# Nanobody design review: ribosomal protein uL18

The target is bacterial large ribosomal subunit protein uL18: MRSVKLKKEQYLRRRKRSKKPFPVSGEYRLCVYKSAKHIEAQIIDDFNQTTLVAASSKEKAFSKEKINKSELASLVGKSLSERAKAKKVKKVYFDRNGFRYHGRIKSFAEASRKGGLEF

The starting nanobody, numbered sequentially along its chain, is: QVQLVESGGGLVQAGGSLRLSCAASESISSFDIMGWFRQAPGPEREFVATIRKDGGRTYYRNSVKGRFTISRDNAKNTVYLQMNNMKPEDTAVYYCAALRRNRSNPARLNSYWGQGTQVTVSS

All structures and outcomes here are model predictions, and none has been tested by experiment.

## 1. T50H

Honestly, the T50H mutant looks like an improvement in predicted binding. In CDR2, T50 rests against target F47, whereas H50 meets target E27 in a shifted pose. A larger, polar ring plausibly suits this acidic loop residue. This design becomes the parent sequence.

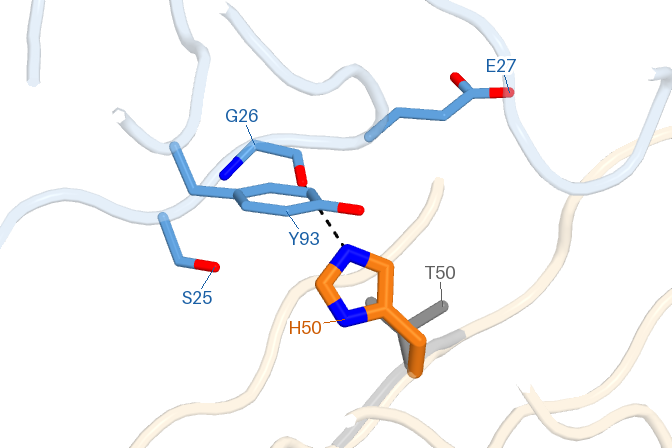
T50H near target G26 and E27, with the old binder laid onto the new pose (old side chain gray, new one orange, target residues blue). These views use one predicted model apiece and draw its polar contacts as dashes; the text goes by what most predictions agree on, which may be fewer bonds.

## 2. H50T and A107T

The H50T/A107T variant, modelled with the target, is seemingly a weaker binder than the parent sequence. It gives up the histidine beside target E27 and alters CDR3 residue A107, which makes a backbone hydrogen bond to target R29. No reliable pose emerges. Undoing T50H probably costs something, and the branched threonine at 107 may add to that.

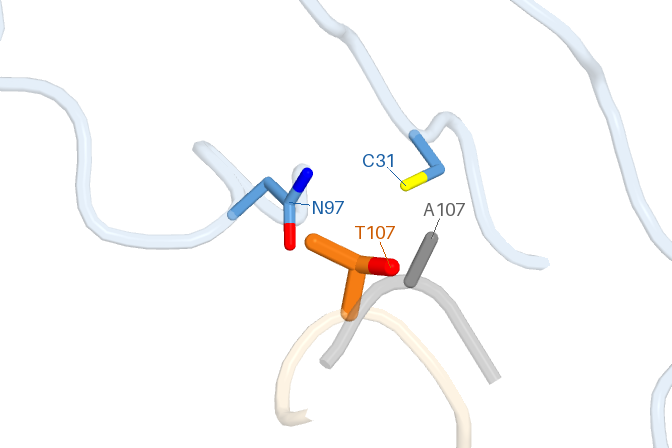
A107T laid onto the earlier pose, near target C31 and N97.

## 3. L99I and A107P

Following L99I and A107P, predicted binding is sharply reduced. In the parent sequence, CDR3 residue L99 lies against target D46 and F47, but this variant cannot be placed with confidence. Isoleucine branches closer to the backbone and may fit poorly, while proline could distort the backbone bond to target R29. Either mutation could be responsible.

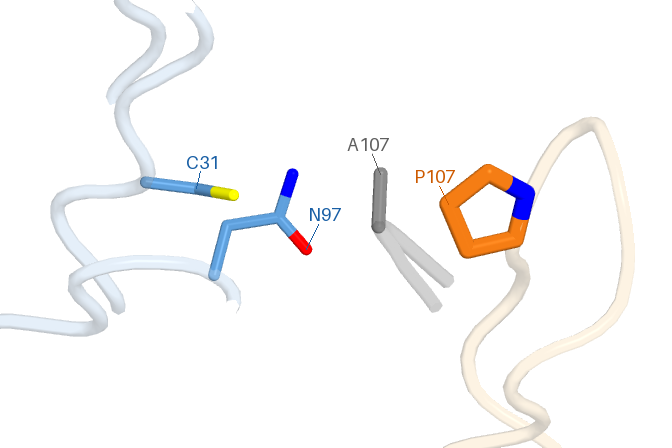
A107P laid onto the earlier pose, near target C31 and N97.

## 4. L99R

As for L99R, the nanobody ends up binding far worse in the prediction. No dependable pose replaces the one in which leucine touches target D46 and F47. Arginine might seem a natural partner for the aspartate, but this single mutation suggests that compact, nonpolar packing against the phenylalanine matters more than an opposite charge.

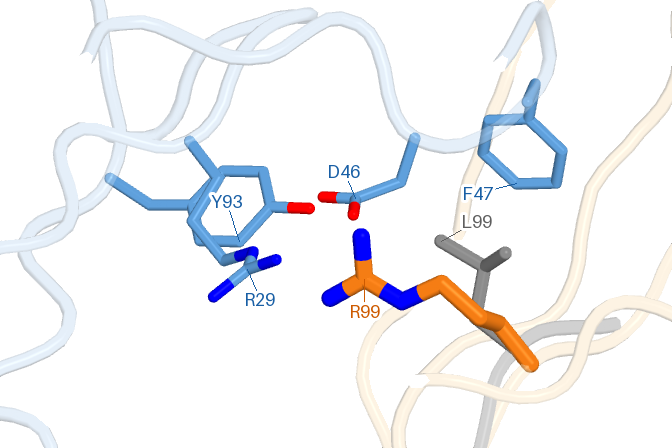
L99R laid onto the earlier pose, among target R29, D46, F47 and Y93.

## 5. Y59R and R108K

With Y59R and R108K in place, predicted binding falls steeply. Y59 in CDR2 covers the target's S25, G26 and E27, while R108 in CDR3 only grazes target R29 and Q49. The variant has no convincing pose. Losing a flat ring against the target loop seems the likelier cause, though the mutations are not separated here.

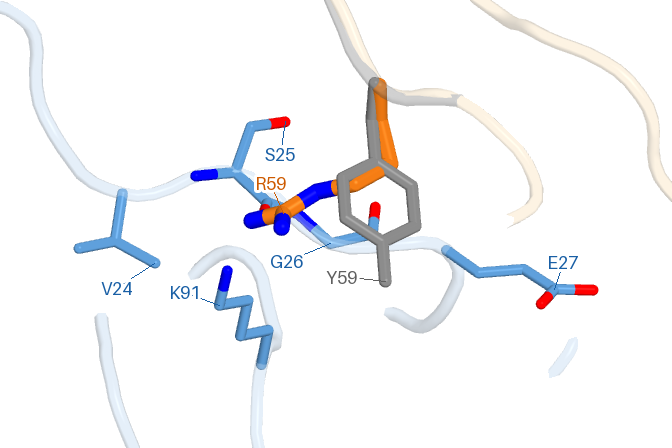
Y59R laid onto the earlier pose, beside target S25, G26, E27 and K91.

## 6. A107D and L109Y

With A107D and L109Y applied, binding is expected to be greatly reduced. In the parent sequence, CDR3 reaches target R29 through the A107 backbone bond and through L109, which also touches target D46. The new placement is uncertain. Aspartate may be costly to bury against the target's strands, or tyrosine may be too bulky in this setting; this design alone cannot say which.

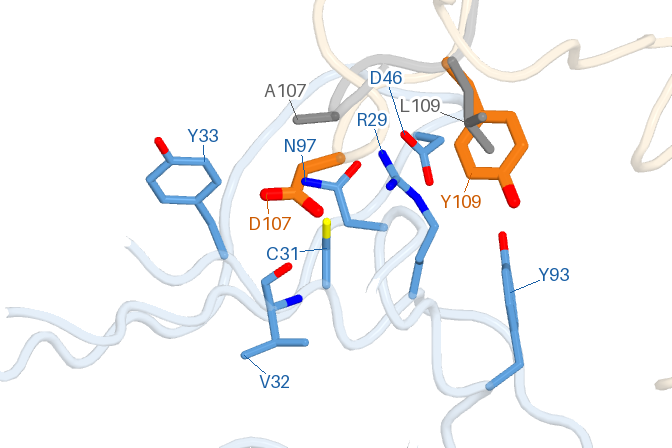
L109Y and A107D laid onto the earlier pose, near target R29, C31, Y33 and D46.

## 7. R57V and L99K

Honestly, the R57V/L99K mutant looks like a long step backward in predicted binding. R57 in CDR2 has no lasting target contact in the parent sequence, so suspicion falls on replacing the leucine beside target D46 and F47. There is no trustworthy pose to inspect, but the result echoes L99R, another long, charged side chain at that position.

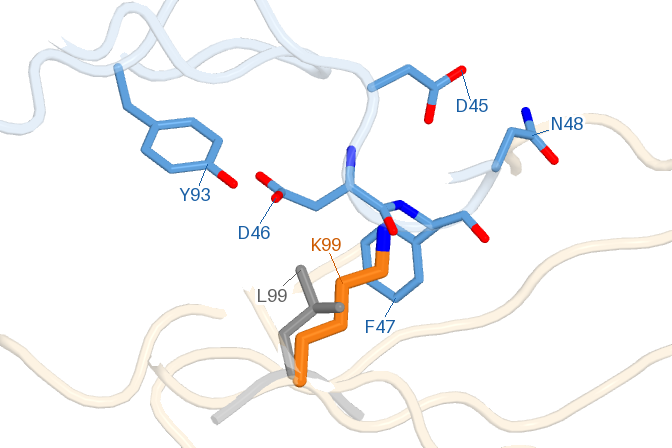
L99K laid onto the earlier pose, near target D46 and F47.

## 8. R52L and L99V

The R52L/L99V variant, modelled with the target, is seemingly a much weaker binder. It finds no settled pose. Valine keeps position 99 nonpolar but may be too short to reach target D46 and F47 as leucine does. R52 in CDR2 only brushes target Y93 in the parent sequence, although losing its charge could also matter. The parent sequence still carries T50H alone.

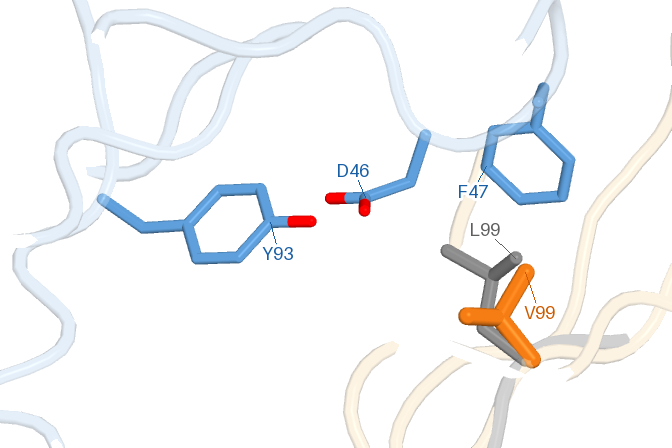
L99V laid onto the earlier pose, near target D46, F47 and Y93.

## 9. A107M and S111M

Following A107M and S111M, predicted binding is greatly enhanced. M107 keeps the backbone hydrogen bond to target R29 and now spreads over the target's strands at C31, Y33, E40, A41 and Q42. Further along CDR3, S111 trades its hydrogen bond to target Q49 for methionine packing against target F47 and Q49. Flexible, nonpolar side chains seem to fill space that the small ones leave open, though neither mutation can take the credit alone.

The pose also shifts: the binder's framework F47 meets target S25, and binder R101 and R108 gain hydrogen bonds to target N97 and T51, respectively. Both mutations join the parent sequence.

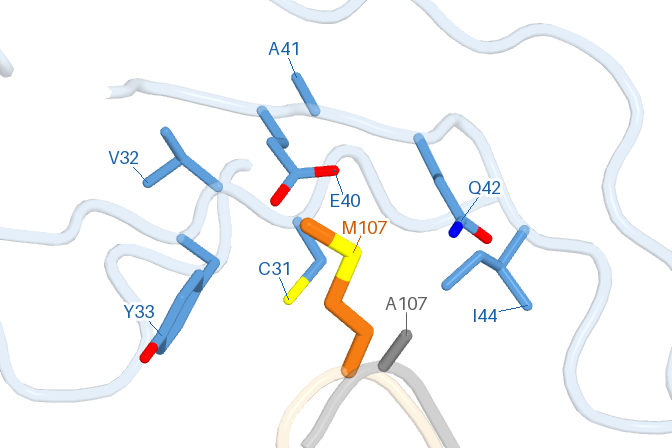
A107M against target C31, Y33, E40 and Q42, with the old binder laid onto the new pose.

## 10. D54Y and M111F

As for D54Y with M111F, the nanobody ends up with far worse predicted binding. D54 in CDR2 hydrogen-bonds to target Y93, whereas Y54 finds no steady partner. F111 touches target D46 in place of F47 and Q49. In the shifted pose, binder W113 reaches target F47, but binder R52 and R57 lose their salt bridges to target E27, and R52 leaves target Y93. One or both rigid rings may be pushing CDR2 out of position.

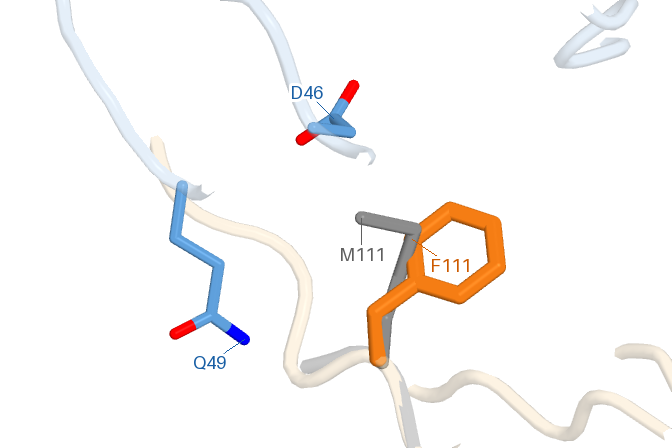
M111F near target D46 and Q49, with the old binder laid onto the new pose.

## 11. D54E and L99Y

With D54E and L99Y in place, computed binding falls a long way. E54 forms a salt bridge with target R96 instead of the hydrogen bond to Y93. Y99 only skims target D46 and lacks leucine's contact with target F47. The pose moves, and binder R57 comes away from target Y93. The new salt bridge apparently cannot make up for the losses at these target aromatics.

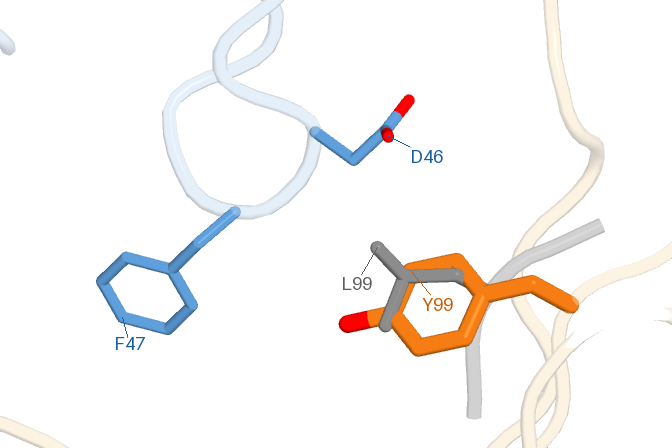
L99Y beside target D46 and F47.

## 12. Y59F and L109Y

With Y59F and L109Y applied, binding is predicted to be enhanced. Both positions keep their partners: F59 lies on target G26 and E27, and Y109 on target R29 and D46. New packing appears elsewhere, between binder F47 and target V24, binder H50 and target G26, and binder D54 and target Y93.

This suggests a closer overall fit without showing which mutation produces it. Since Y109 is accommodated here, A107D becomes the likelier problem in design 6, although the surrounding sequence differs. Both mutations enter the parent sequence.

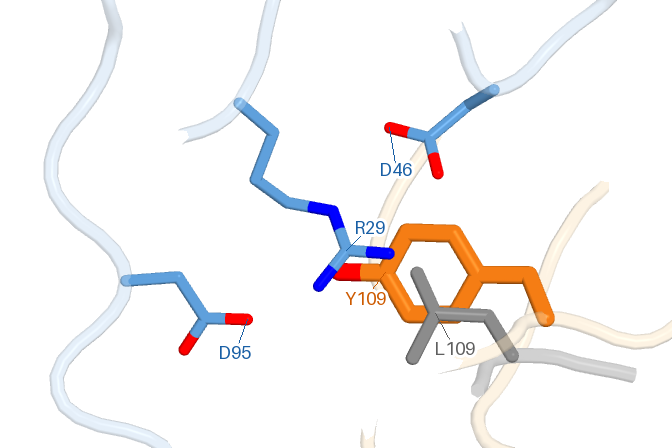
L109Y beside target R29, D46 and D95.

## 13. F59R

Honestly, the F59R mutant looks like a major step backward in the prediction. R59 gains a salt bridge with target E27 but no longer covers G26. Binder H50 and R52 lose their hydrogen bonds to the target's E27 backbone, and binder D54 stops packing against target Y93. As design 5 also suggests, a ring at 59 probably seats CDR2 on this loop better than an added charge can.

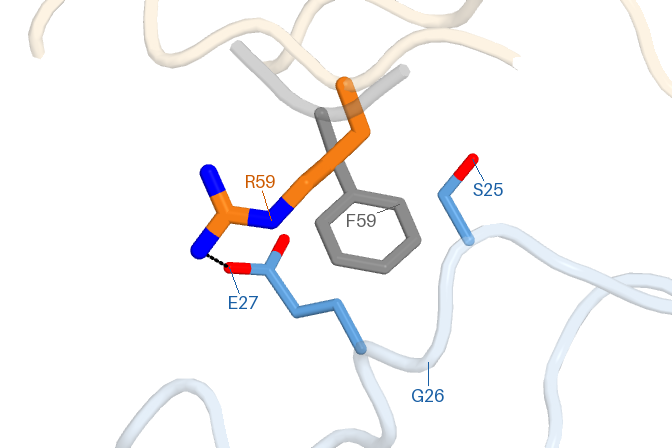
F59R beside target S25, G26 and E27.

## 14. A97M and R101Y

The A97M/R101Y variant, modelled with the target, is seemingly a far weaker binder. In the parent sequence's CDR3, A97 hardly reaches target F47, while R101 forms a salt bridge with target D95 and both packs against and hydrogen-bonds to target N97. The variant yields no reliable pose. Tyrosine removes a like charge near target R29 but cannot keep the salt bridge, and methionine at 97 may add crowding.

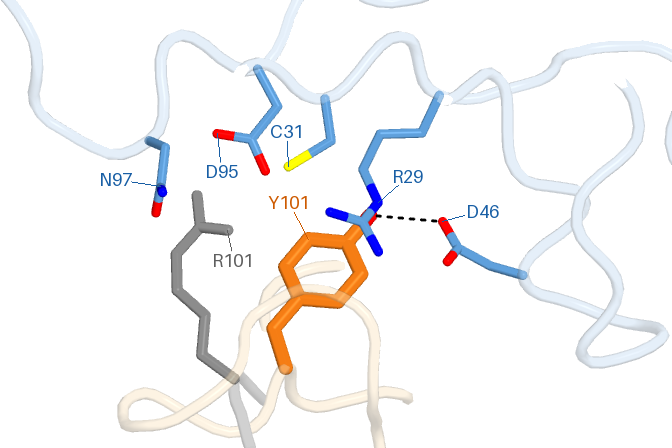
R101Y near target R29, D95 and N97.

## 15. R52F and R101S

Following R52F and R101S, predicted binding is heavily reduced. R52 holds target E27 by a salt bridge and a hydrogen bond to its backbone, and lies against target Y93. F52 merely grazes target P21, and S101 has no stable contact. The binder moves toward target P21 and F22, and its CDR1 residue I33 leaves target F47. Both arginines sit near the positive target R29, yet as a pair their contacts appear to outweigh that repulsion.

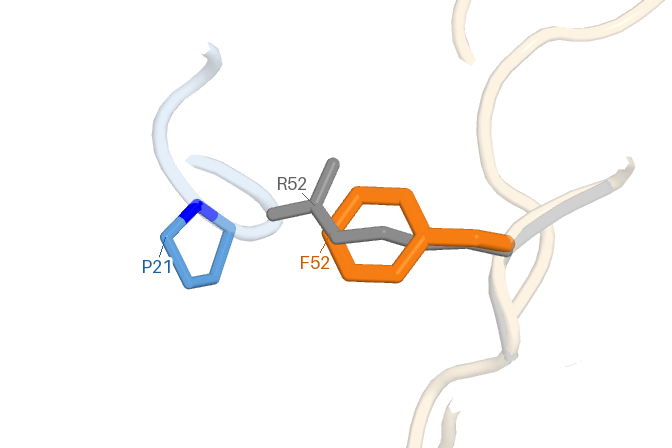
R52F near target P21, with the old binder laid onto the new pose.

## 16. Y109W

As for Y109W, the nanobody ends up binding far worse in the model. W109 still lies against target R29 and D46 and even adds a hydrogen bond to D46. However, binder H50 loses its packing on target G26, and binder R52 and R108 lose hydrogen bonds to the backbone of target E27 and Q49, respectively. The larger ring may lever other parts of the interface apart.

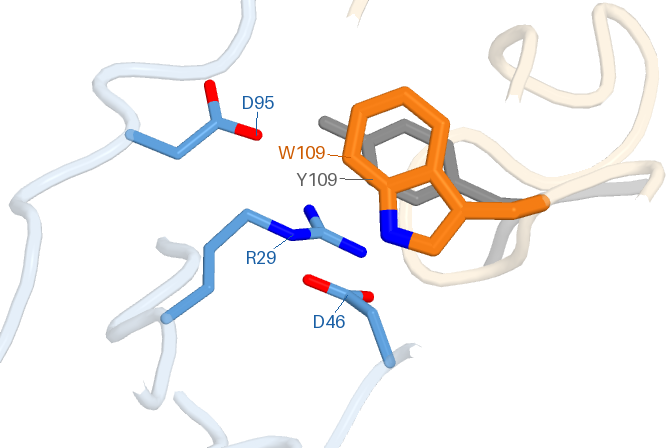
Y109W beside target R29, D46 and D95.

## The resulting nanobody

The best sequence is design 12, which carries T50H, Y59F, A107M, L109Y and S111M: QVQLVESGGGLVQAGGSLRLSCAASESISSFDIMGWFRQAPGPEREFVAHIRKDGGRTFYRNSVKGRFTISRDNAKNTVYLQMNNMKPEDTAVYYCAALRRNRSNPMRYNMYWGQGTQVTVSS

It is predicted to bind far better than the starting nanobody, and its interface is modelled with confidence.

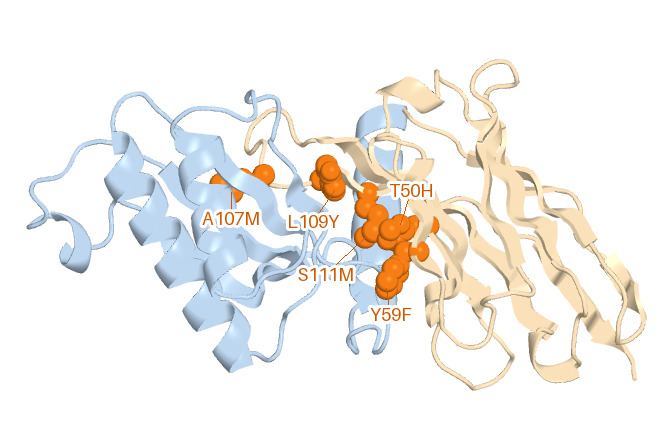
The whole final complex, with the target pale blue, the binder pale orange and side chains that differ from the start as orange spheres.

## What this target wants from a binder

The predictions favor nonpolar packing around target F47, supplied by binder I33, F37, L99 and M111. Every design that replaces L99 fares far worse, although only L99R is tested alone. On the target's strands around C31, Y33 and Q42, they favor methionine at binder 107, introduced together with M111, with the backbone bond to target R29 intact. Designs with threonine, proline or aspartate at 107 all lose ground, each alongside another mutation.

Along the target's V24 to E27 loop, the predictions favor rings at binder F47, H50 and F59, with binder R52 and R57 pairing with target E27. They also favor keeping binder D54 on target Y93, binder R101 on target D95 and N97, and binder R108 on target Q49 and T51. Tyrosine fits at binder 109, against target R29 and D46.

The clearest things to avoid are arginine at binder 59 or 99 and tryptophan at 109. On this target, a new salt bridge or hydrogen bond repeatedly comes with weaker predicted binding when existing packing or backbone hydrogen bonds are lost.